User: The target is an HNH nuclease domain-containing protein.

Target sequence: MFDVRYDPDVPGCLSNSKGEQLAVLQGEYFKWNGGSAHRIVWEGFNGRIPDGYMIDHINRNKQDNRIENLRMVTRSQNVHNSKRERADGMPKGITARQQDFKILVHKDCKRYVRYAPTLAEAIKVREELVESLGLSAYYVDSVA

Starting nanobody, numbered sequentially along the chain: EVQLVESGGGLVQAGGSLRLSCVASGITSSYGPMAWYRQPPGNERDWVATIAFDITRYADSVKGRFTVSRDNAKNTLYLQMNSLEPEDTATYYCWDGYNDIWGQGTLVTVSS

Here is the predicted structure of the unmutated complex.
């Protein structure tokens, strides 16, 4: 029997009944009780995670284990085939064209398209666009 | 090897109260979701209430009348049903999300 509660105000989102943090950051993920804290949060609200599924962070912040930031996704071959490797290291929402770069951002079933002559300017344009749309948390690039 | 056993069902007059119990006979999660569902005669099984961690949620039809709780020391889930109406007549099932299992059900009949 475990003394564990969901607590979105505590790092890792798991606390005991005294309000003390339970999850410990190990690498990129919080861990507790021999497992990843985000999976435990998901299981605490939704039950068993089926084989072939994983729990993903919607805003791509792997330390943000609030239940509203978690979703269950498949590891199917189609998901792997369409992953970011095909974008060849391009930042999210940016595609290289023959003469320039295209920026594409989706919100509320609308497409927002911009163009820029260099990758550096494309990143700048994208950041301005996603900020204006309230989407900055969803467009975080890998560091260096 | 984990079994859920519901009890506390029976015949009650409209306006009355019942408390259902669901005892788990094995290892469950003290924080994982447990729920009550009900199947009215001739209808599909409907969600009633869930407890996950220490957070409770209810179907609109039972809010304010039903209370779900759990006692982890006794490995028991409860449903306190007040102000019962004939429309609450159903077989009530306990579900444990940690093991993804159902109990056998307990019949509640509310007469007018």
């Amino acid at each position: 029997m475990f003394d564990v509660r969901y607590d979105p105000d505590v790092p890792g989102c798991l606390s005991n009944s005294k309000g003390e943090q339970l999850a410990v950051l190990q690498g990129e993920y919080f861990k507790w009780n021999g497992g990843s804290a985000h999976r435990i949060v998901w299981e605490g609200f939704n039950g068993r995670i089926p084989d072939g599924y994983m729990i993903d962070h919607i805003n791509r912040n792997k330390q943000d284990n609030r239940i509203e930031n978690l979703r269950m996704v498949t590891r199917s071959q189609n998901v792997h085939n369409s992953k970011r490797e095909r974008a060849d290291g391009m930042p999210k929402g940016i595609t290289a064209r023959q003469q320039d770069f295209k920026i594409l951002v989706h919100k509320d079933c609308k497409r927002y398209v911009r163009y820029a002559p260099t990758l550096a300017e494309a990143i700048k344009v994208r950041e301005e666009l996603v900020e204006s749309l309230g989407l900055s948390a969803y467009y975080v690039d890998s560091v260096a | 090897e984990v079994q859920l056993v519901e009890s506390g069902g029976g015949l009650v007059q409209a306006g009355g109260s019942l408390r259902l119990s669901c005892v788990a006979s094995g290892i469950t999660s003290s924080y994982g979701p447990m729920a009550w569902y009900r199947q009215p005669p001739g209808n599909e099984r409907d969600w009633v209430a869930t407890i996950a961690f220490d957070i409770t949620r209810y179907a609109d039809s039972v809010k304010g009348r039903f209370t779900v709780s759990r006692d982890n020391a006794k490995n028991t889930l409860y449903l306190q049903m007040n102000s019962l109406e004939p429309e609450d007549t159903a077989t009530y099932y306990c579900w444990d999300g940690y093991n993804d299992i159902w109990g056998q059900g307990t019949l509640v009949t509310v007469s007018s």

All structures and all shifts in binding here are computed, and none has been checked by measurement. How does the candidate I55N/W95R/D100W fare?

Expert: It outperforms the starting design in silico by a wide margin and becomes the parent. In CDR3, W95 has no stable contact, whereas R95 forms salt bridges with the target's E121 and E128. The binder's D100 only grazes target R48, but W100 lies against R48, I49, P50 and K124. In CDR2, N55 meets target F45 just as I55 does. Complementary charge and a broad aromatic surface plausibly explain the gain, though no swap is tested alone.

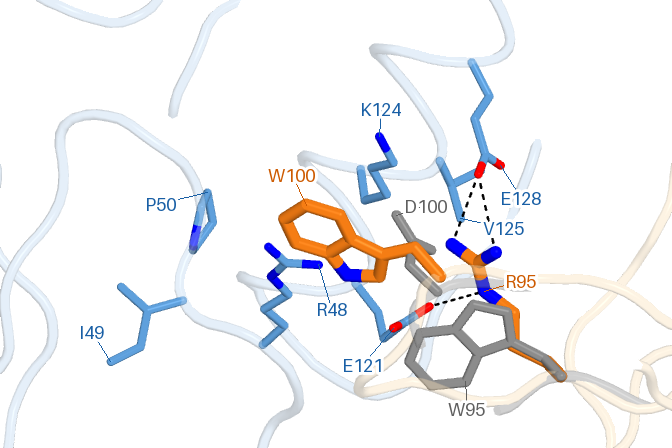
D100W and W95R near target R48, I49, P50, E121, K124 and E128, with the old binder overlaid on the new pose, old side chains gray, new ones orange and target residues blue. In every panel, a dashed line is a polar contact in that particular model; the text goes by what most predictions agree on, which may be fewer bonds.

User: What about S30N/P33A/W100N?

Expert: The calculation strongly disfavors it. N100 keeps target K124 and hydrogen-bonds to E128, but gives up the tryptophan's packing on R48, I49 and P50. In CDR1, A33 trades proline's contacts with target N46 and G47 for a backbone hydrogen bond to G44, while position 30 stays marginal. Losing the large ring is a likely cost.

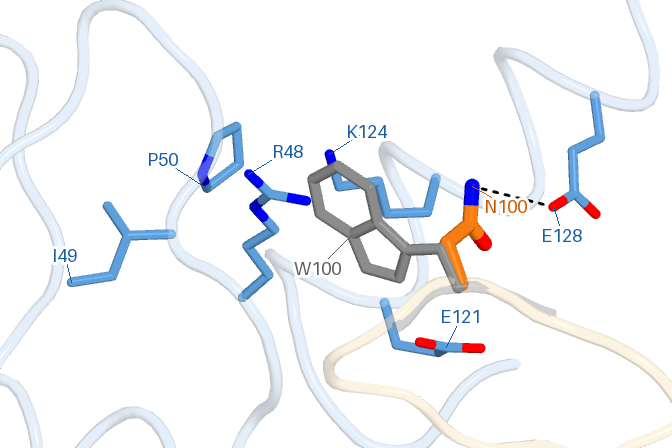
W100N beside target R48, I49, P50, K124 and E128.

User: And F53Q on its own?

Expert: It badly underperforms the parent in silico, and no reliable binding pose emerges. The parent's F53, in CDR2, rests against target V4, R5, Y6, G44 and F45. This single swap suggests that a polar amide cannot replace the ring on that largely nonpolar patch.

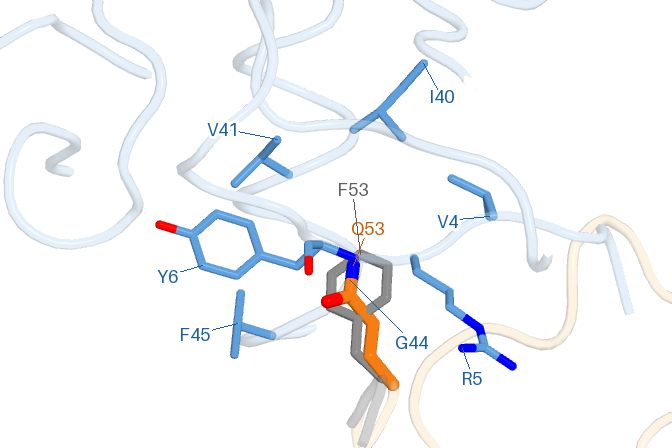
F53Q overlaid on the parent's pose, near target V4, R5, Y6, G44 and F45.

User: How does R95L/G97N/Y98I do?

Expert: This CDR3 candidate is heavily disfavored by the calculation. L95 hardly reaches target E121, and both salt bridges vanish. N97 keeps the backbone hydrogen bond to target R48 and adds a bond to E121, while I98 holds E43 but exchanges R48 for G47. The neutral hydrogen bond apparently cannot make up for the lost charge pairing and aromatic contact.

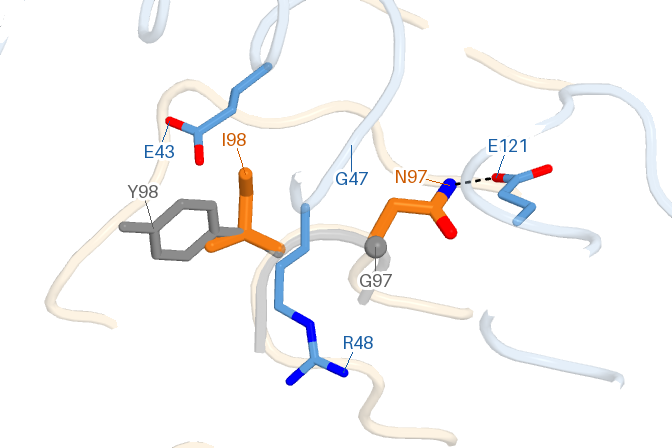
G97N and Y98I with target E43, G47, R48 and E121.

User: What happens with S30F/A59H/R95V?

Expert: It underperforms in silico. None of the three new side chains holds a steady contact. That changes little at positions 30 and 59, but V95 forfeits the salt bridges to target E121 and E128, and the binder's G97 also loses its backbone bond to target R48. The missing arginine is the likeliest cause.

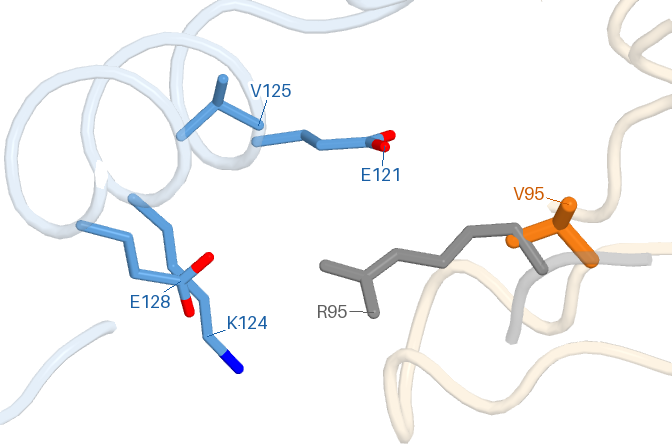
R95V with target E121, K124, V125 and E128.

User: And Y31L/D54E/R95E?

Expert: The calculation disfavors it. E95 puts a negative charge next to target E121, replacing attraction with probable repulsion. L31 keeps target F2 but loses the tyrosine's packing on I40 and hydrogen bond to E43. The longer E54 does gain a salt bridge with target R5, seemingly too little to compensate.

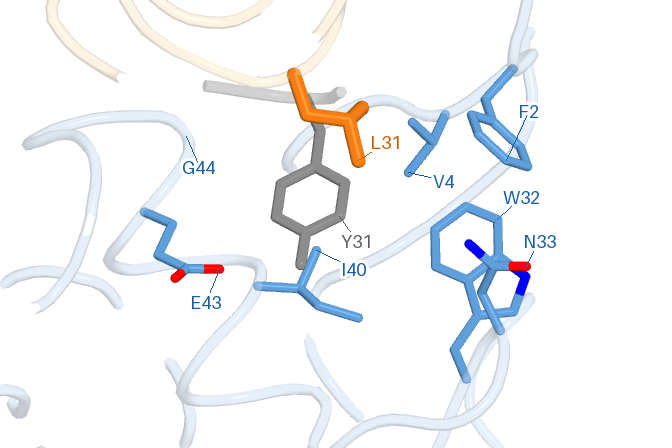
Y31L near target F2, V4, I40 and E43.

User: What does G32N/F53L/R95K do?

Expert: It underperforms severely in silico, with no trustworthy pose from which to read new contacts. Leucine stays hydrophobic but lacks F53's flat ring, lysine stays positive but lacks arginine's forked tip, and N32 adds bulk where glycine skims target E43 and G44. Any of these could contribute.

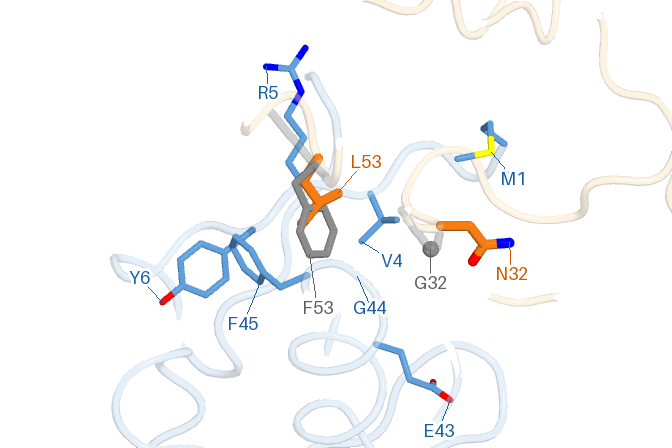
F53L and G32N overlaid on the parent's pose, near target V4, R5, Y6, E43, G44 and F45.

User: How about S29F/P33L/R57D?

Expert: The calculation puts it about level with the parent, which stays. F29 loses serine's contact with target F2, and D57 drops arginine's hydrogen bonds to the backbone of target Q99 and P117. L33 retains target N46 and G47 and adds a backbone bond to G44. Gains and losses may cancel, or R57's bonds may matter little.

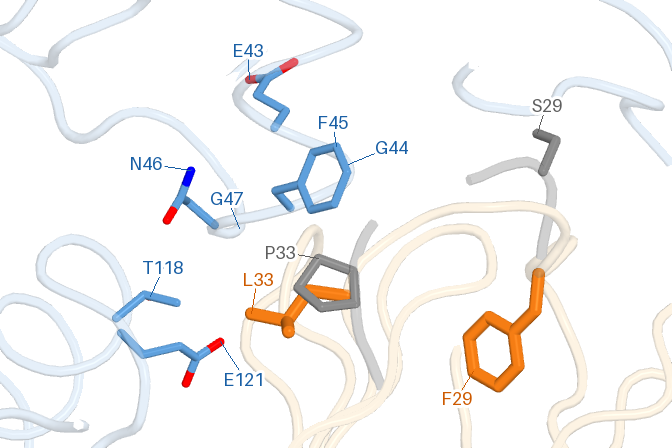
P33L and S29F, with target G44, F45, N46 and G47.

User: And Y31F/P33S/R57Y?

Expert: It is strongly disfavored by the calculation. Lacking the hydroxyl, F31 loses the bond to target E43 and shifts from F2 toward V4 and G44, keeping I40. S33 leaves target N46 and G47 for F45 and a backbone bond to G44. Y57 replaces arginine's backbone bonds with packing on target F45 and Q99. These exchanges do not clearly explain so large a drop.

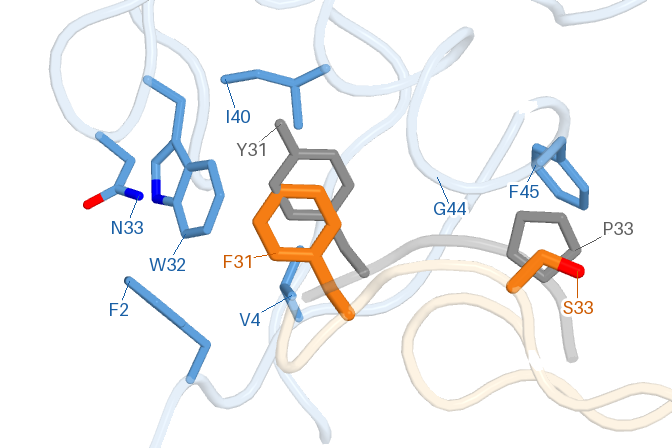
Y31F and P33S near target F2, V4, I40, G44 and F45.

User: What about S30Y/R57L/G97E?

Expert: In silico, it underperforms by a long way. Y30 gains packing on target M1, but L57 makes no lasting contact. E97 loses glycine's backbone bond to target R48, and the binder's R95 lets go of target E128. Since losing R57's bonds is tolerated in S29F/P33L/R57D, suspicion falls on the new acid near an already acidic patch.

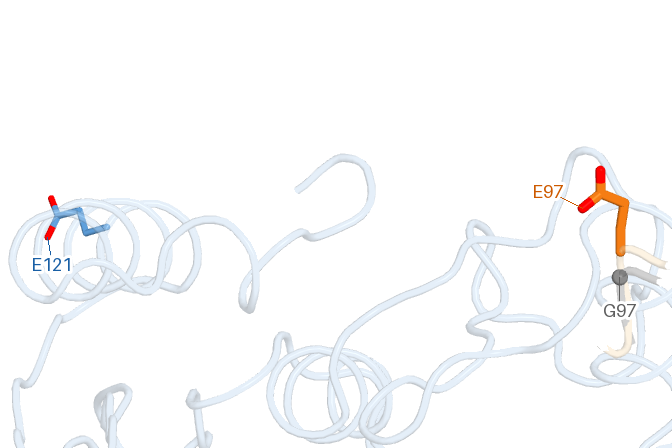
G97E and target E121.

User: How does S30G/P33G/Y98R fare?

Expert: The calculation disfavors it sharply and finds no dependable pose. In the parent, P33 sits on target N46 and G47, and Y98 on E43 and R48. Two new glycines may loosen CDR1, and R98 might be repelled by target R48, but both ideas are conjecture.

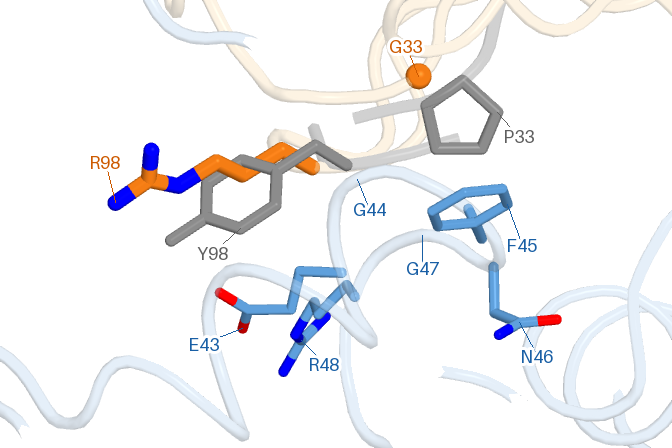
P33G and Y98R with target E43, N46, G47 and R48.

User: And P33L/R95W/W100E?

Expert: It greatly underperforms in silico. L33 extends its packing to target F45 and T118, but W95 only brushes E121, with no salt bridges. E100 pairs with target R48 while abandoning I49, P50 and K124. As L33 is tolerated in another candidate, the two CDR3 swaps probably carry the cost.

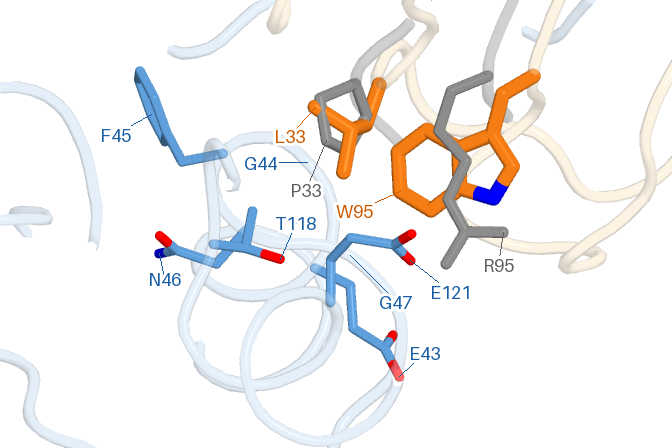
P33L and R95W near target F45, N46, G47, T118 and E121.

User: What does T50P do?

Expert: The calculation favors it, making it the new parent. In CDR2, threonine scarcely meets target P117, whereas the binder's new P50 packs against it. The binder's framework W47 also gains a hydrogen bond to target D100 and packing on A116, although CDR1 loses contacts with target F2. The rigid, nonpolar ring seems to seat this side of the nanobody more snugly.

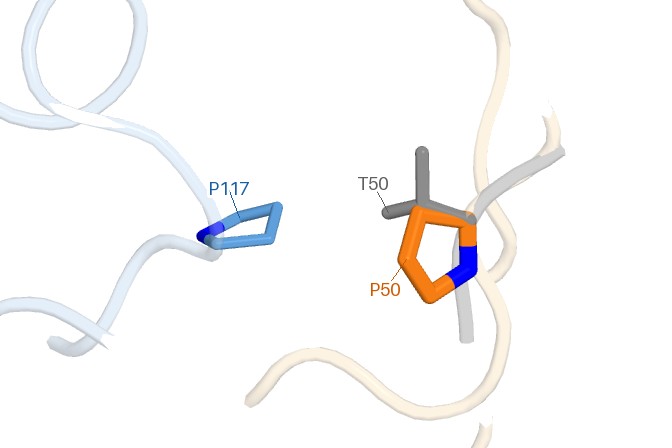
T50P beside target P117.

User: How about S29F/S30F/P33H?

Expert: It outperforms the T50P parent in silico and replaces it. F29 packs on target F2, which serine only grazes, while F30 loses the contact with M1. Proline at 33 lies on target G44, F45 and G47. H33 instead makes a backbone bond to G44, hydrogen-bonds to the backbone of F45, and packs on N46, G47 and E121. Histidine's ability to both pack and donate a hydrogen bond may help, but the three swaps cannot be separated.

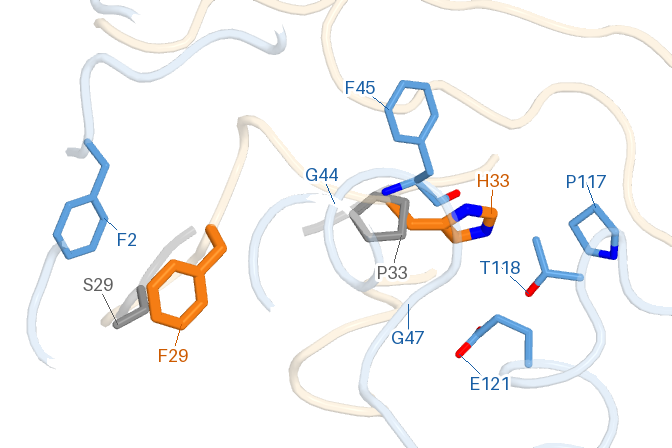
P33H and S29F with target F2, G44, F45, G47 and E121.

User: And R57K?

Expert: The calculation finds little difference, so the parent is kept. Arginine bonds to the backbone of target Q99 and P117. Lysine keeps the Q99 bond and packs on that residue, suggesting that the bond to P117 is dispensable.

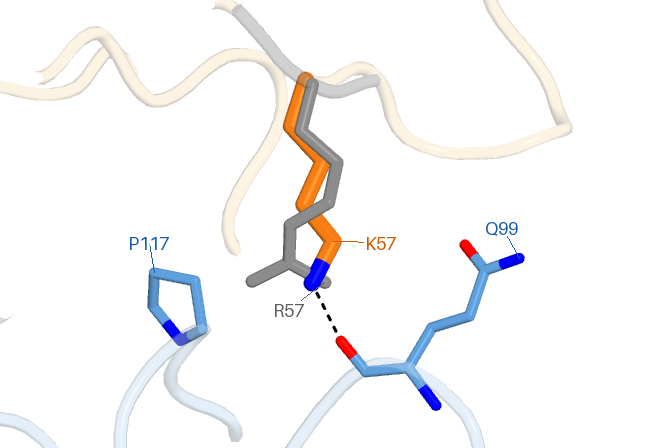
R57K with target Q99 and P117.

User: What about F29H/Y31F/Y98L?

Expert: It performs about the same in silico, and the parent stands. H29 still packs on target F2. F31 keeps F2 but loses V4 and I40, and L98 holds target E43 while exchanging R48 for G47. These positions appear to allow some variation.

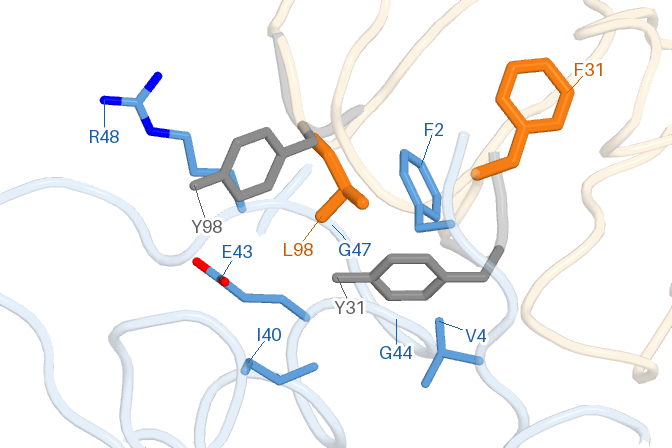
Y31F and Y98L near target F2, V4, I40, E43, G47 and R48.

User: Which design is best overall?

Expert: The one carrying S29F/S30F/P33H/T50P/I55N/W95R/D100W. It far outperforms the start in silico, and its interface is predicted with confidence.

Its sequence: EVQLVESGGGLVQAGGSLRLSCVASGITFFYGHMAWYRQPPGNERDWVAPIAFDNTRYADSVKGRFTVSRDNAKNTLYLQMNSLEPEDTATYYCRDGYNWIWGQGTLVTVSS

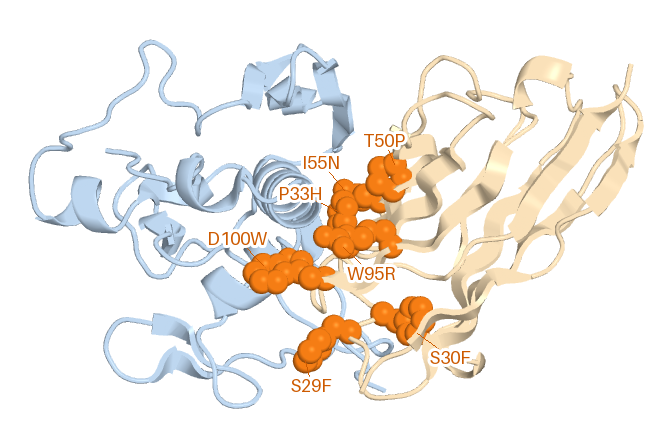
The final complex, with the target pale blue, the binder pale orange and side chains that differ from the start as orange spheres.

User: What does this target want from a binder?

Expert: The predictions favor an aromatic F53 on the target's patch around Y6, G44 and F45, a positive R95 bridging target E121 and E128, and a broad W100 over target R48, P50 and K124. They also favor proline at binder position 50, against target P117. Single swaps support the choices at 53 and 50, while those at 95 and 100 are inferred from combinations.

In CDR1, the favored design has a histidine at 33 that bonds to the target's backbone, and rings at 29 and 31 covering target F2. Binder positions 29, 31, 57 and 98 accept some substitutions, and 30 needs no steady contact.

The predictions argue against glutamine at 53 and, less directly, against giving up R95, placing acids at 95 or 97, or shrinking W100 to a polar residue. Keeping G97, with its backbone bond to target R48, is the safer choice, and a new salt bridge or hydrogen bond should not be expected to repay the loss of these main contacts.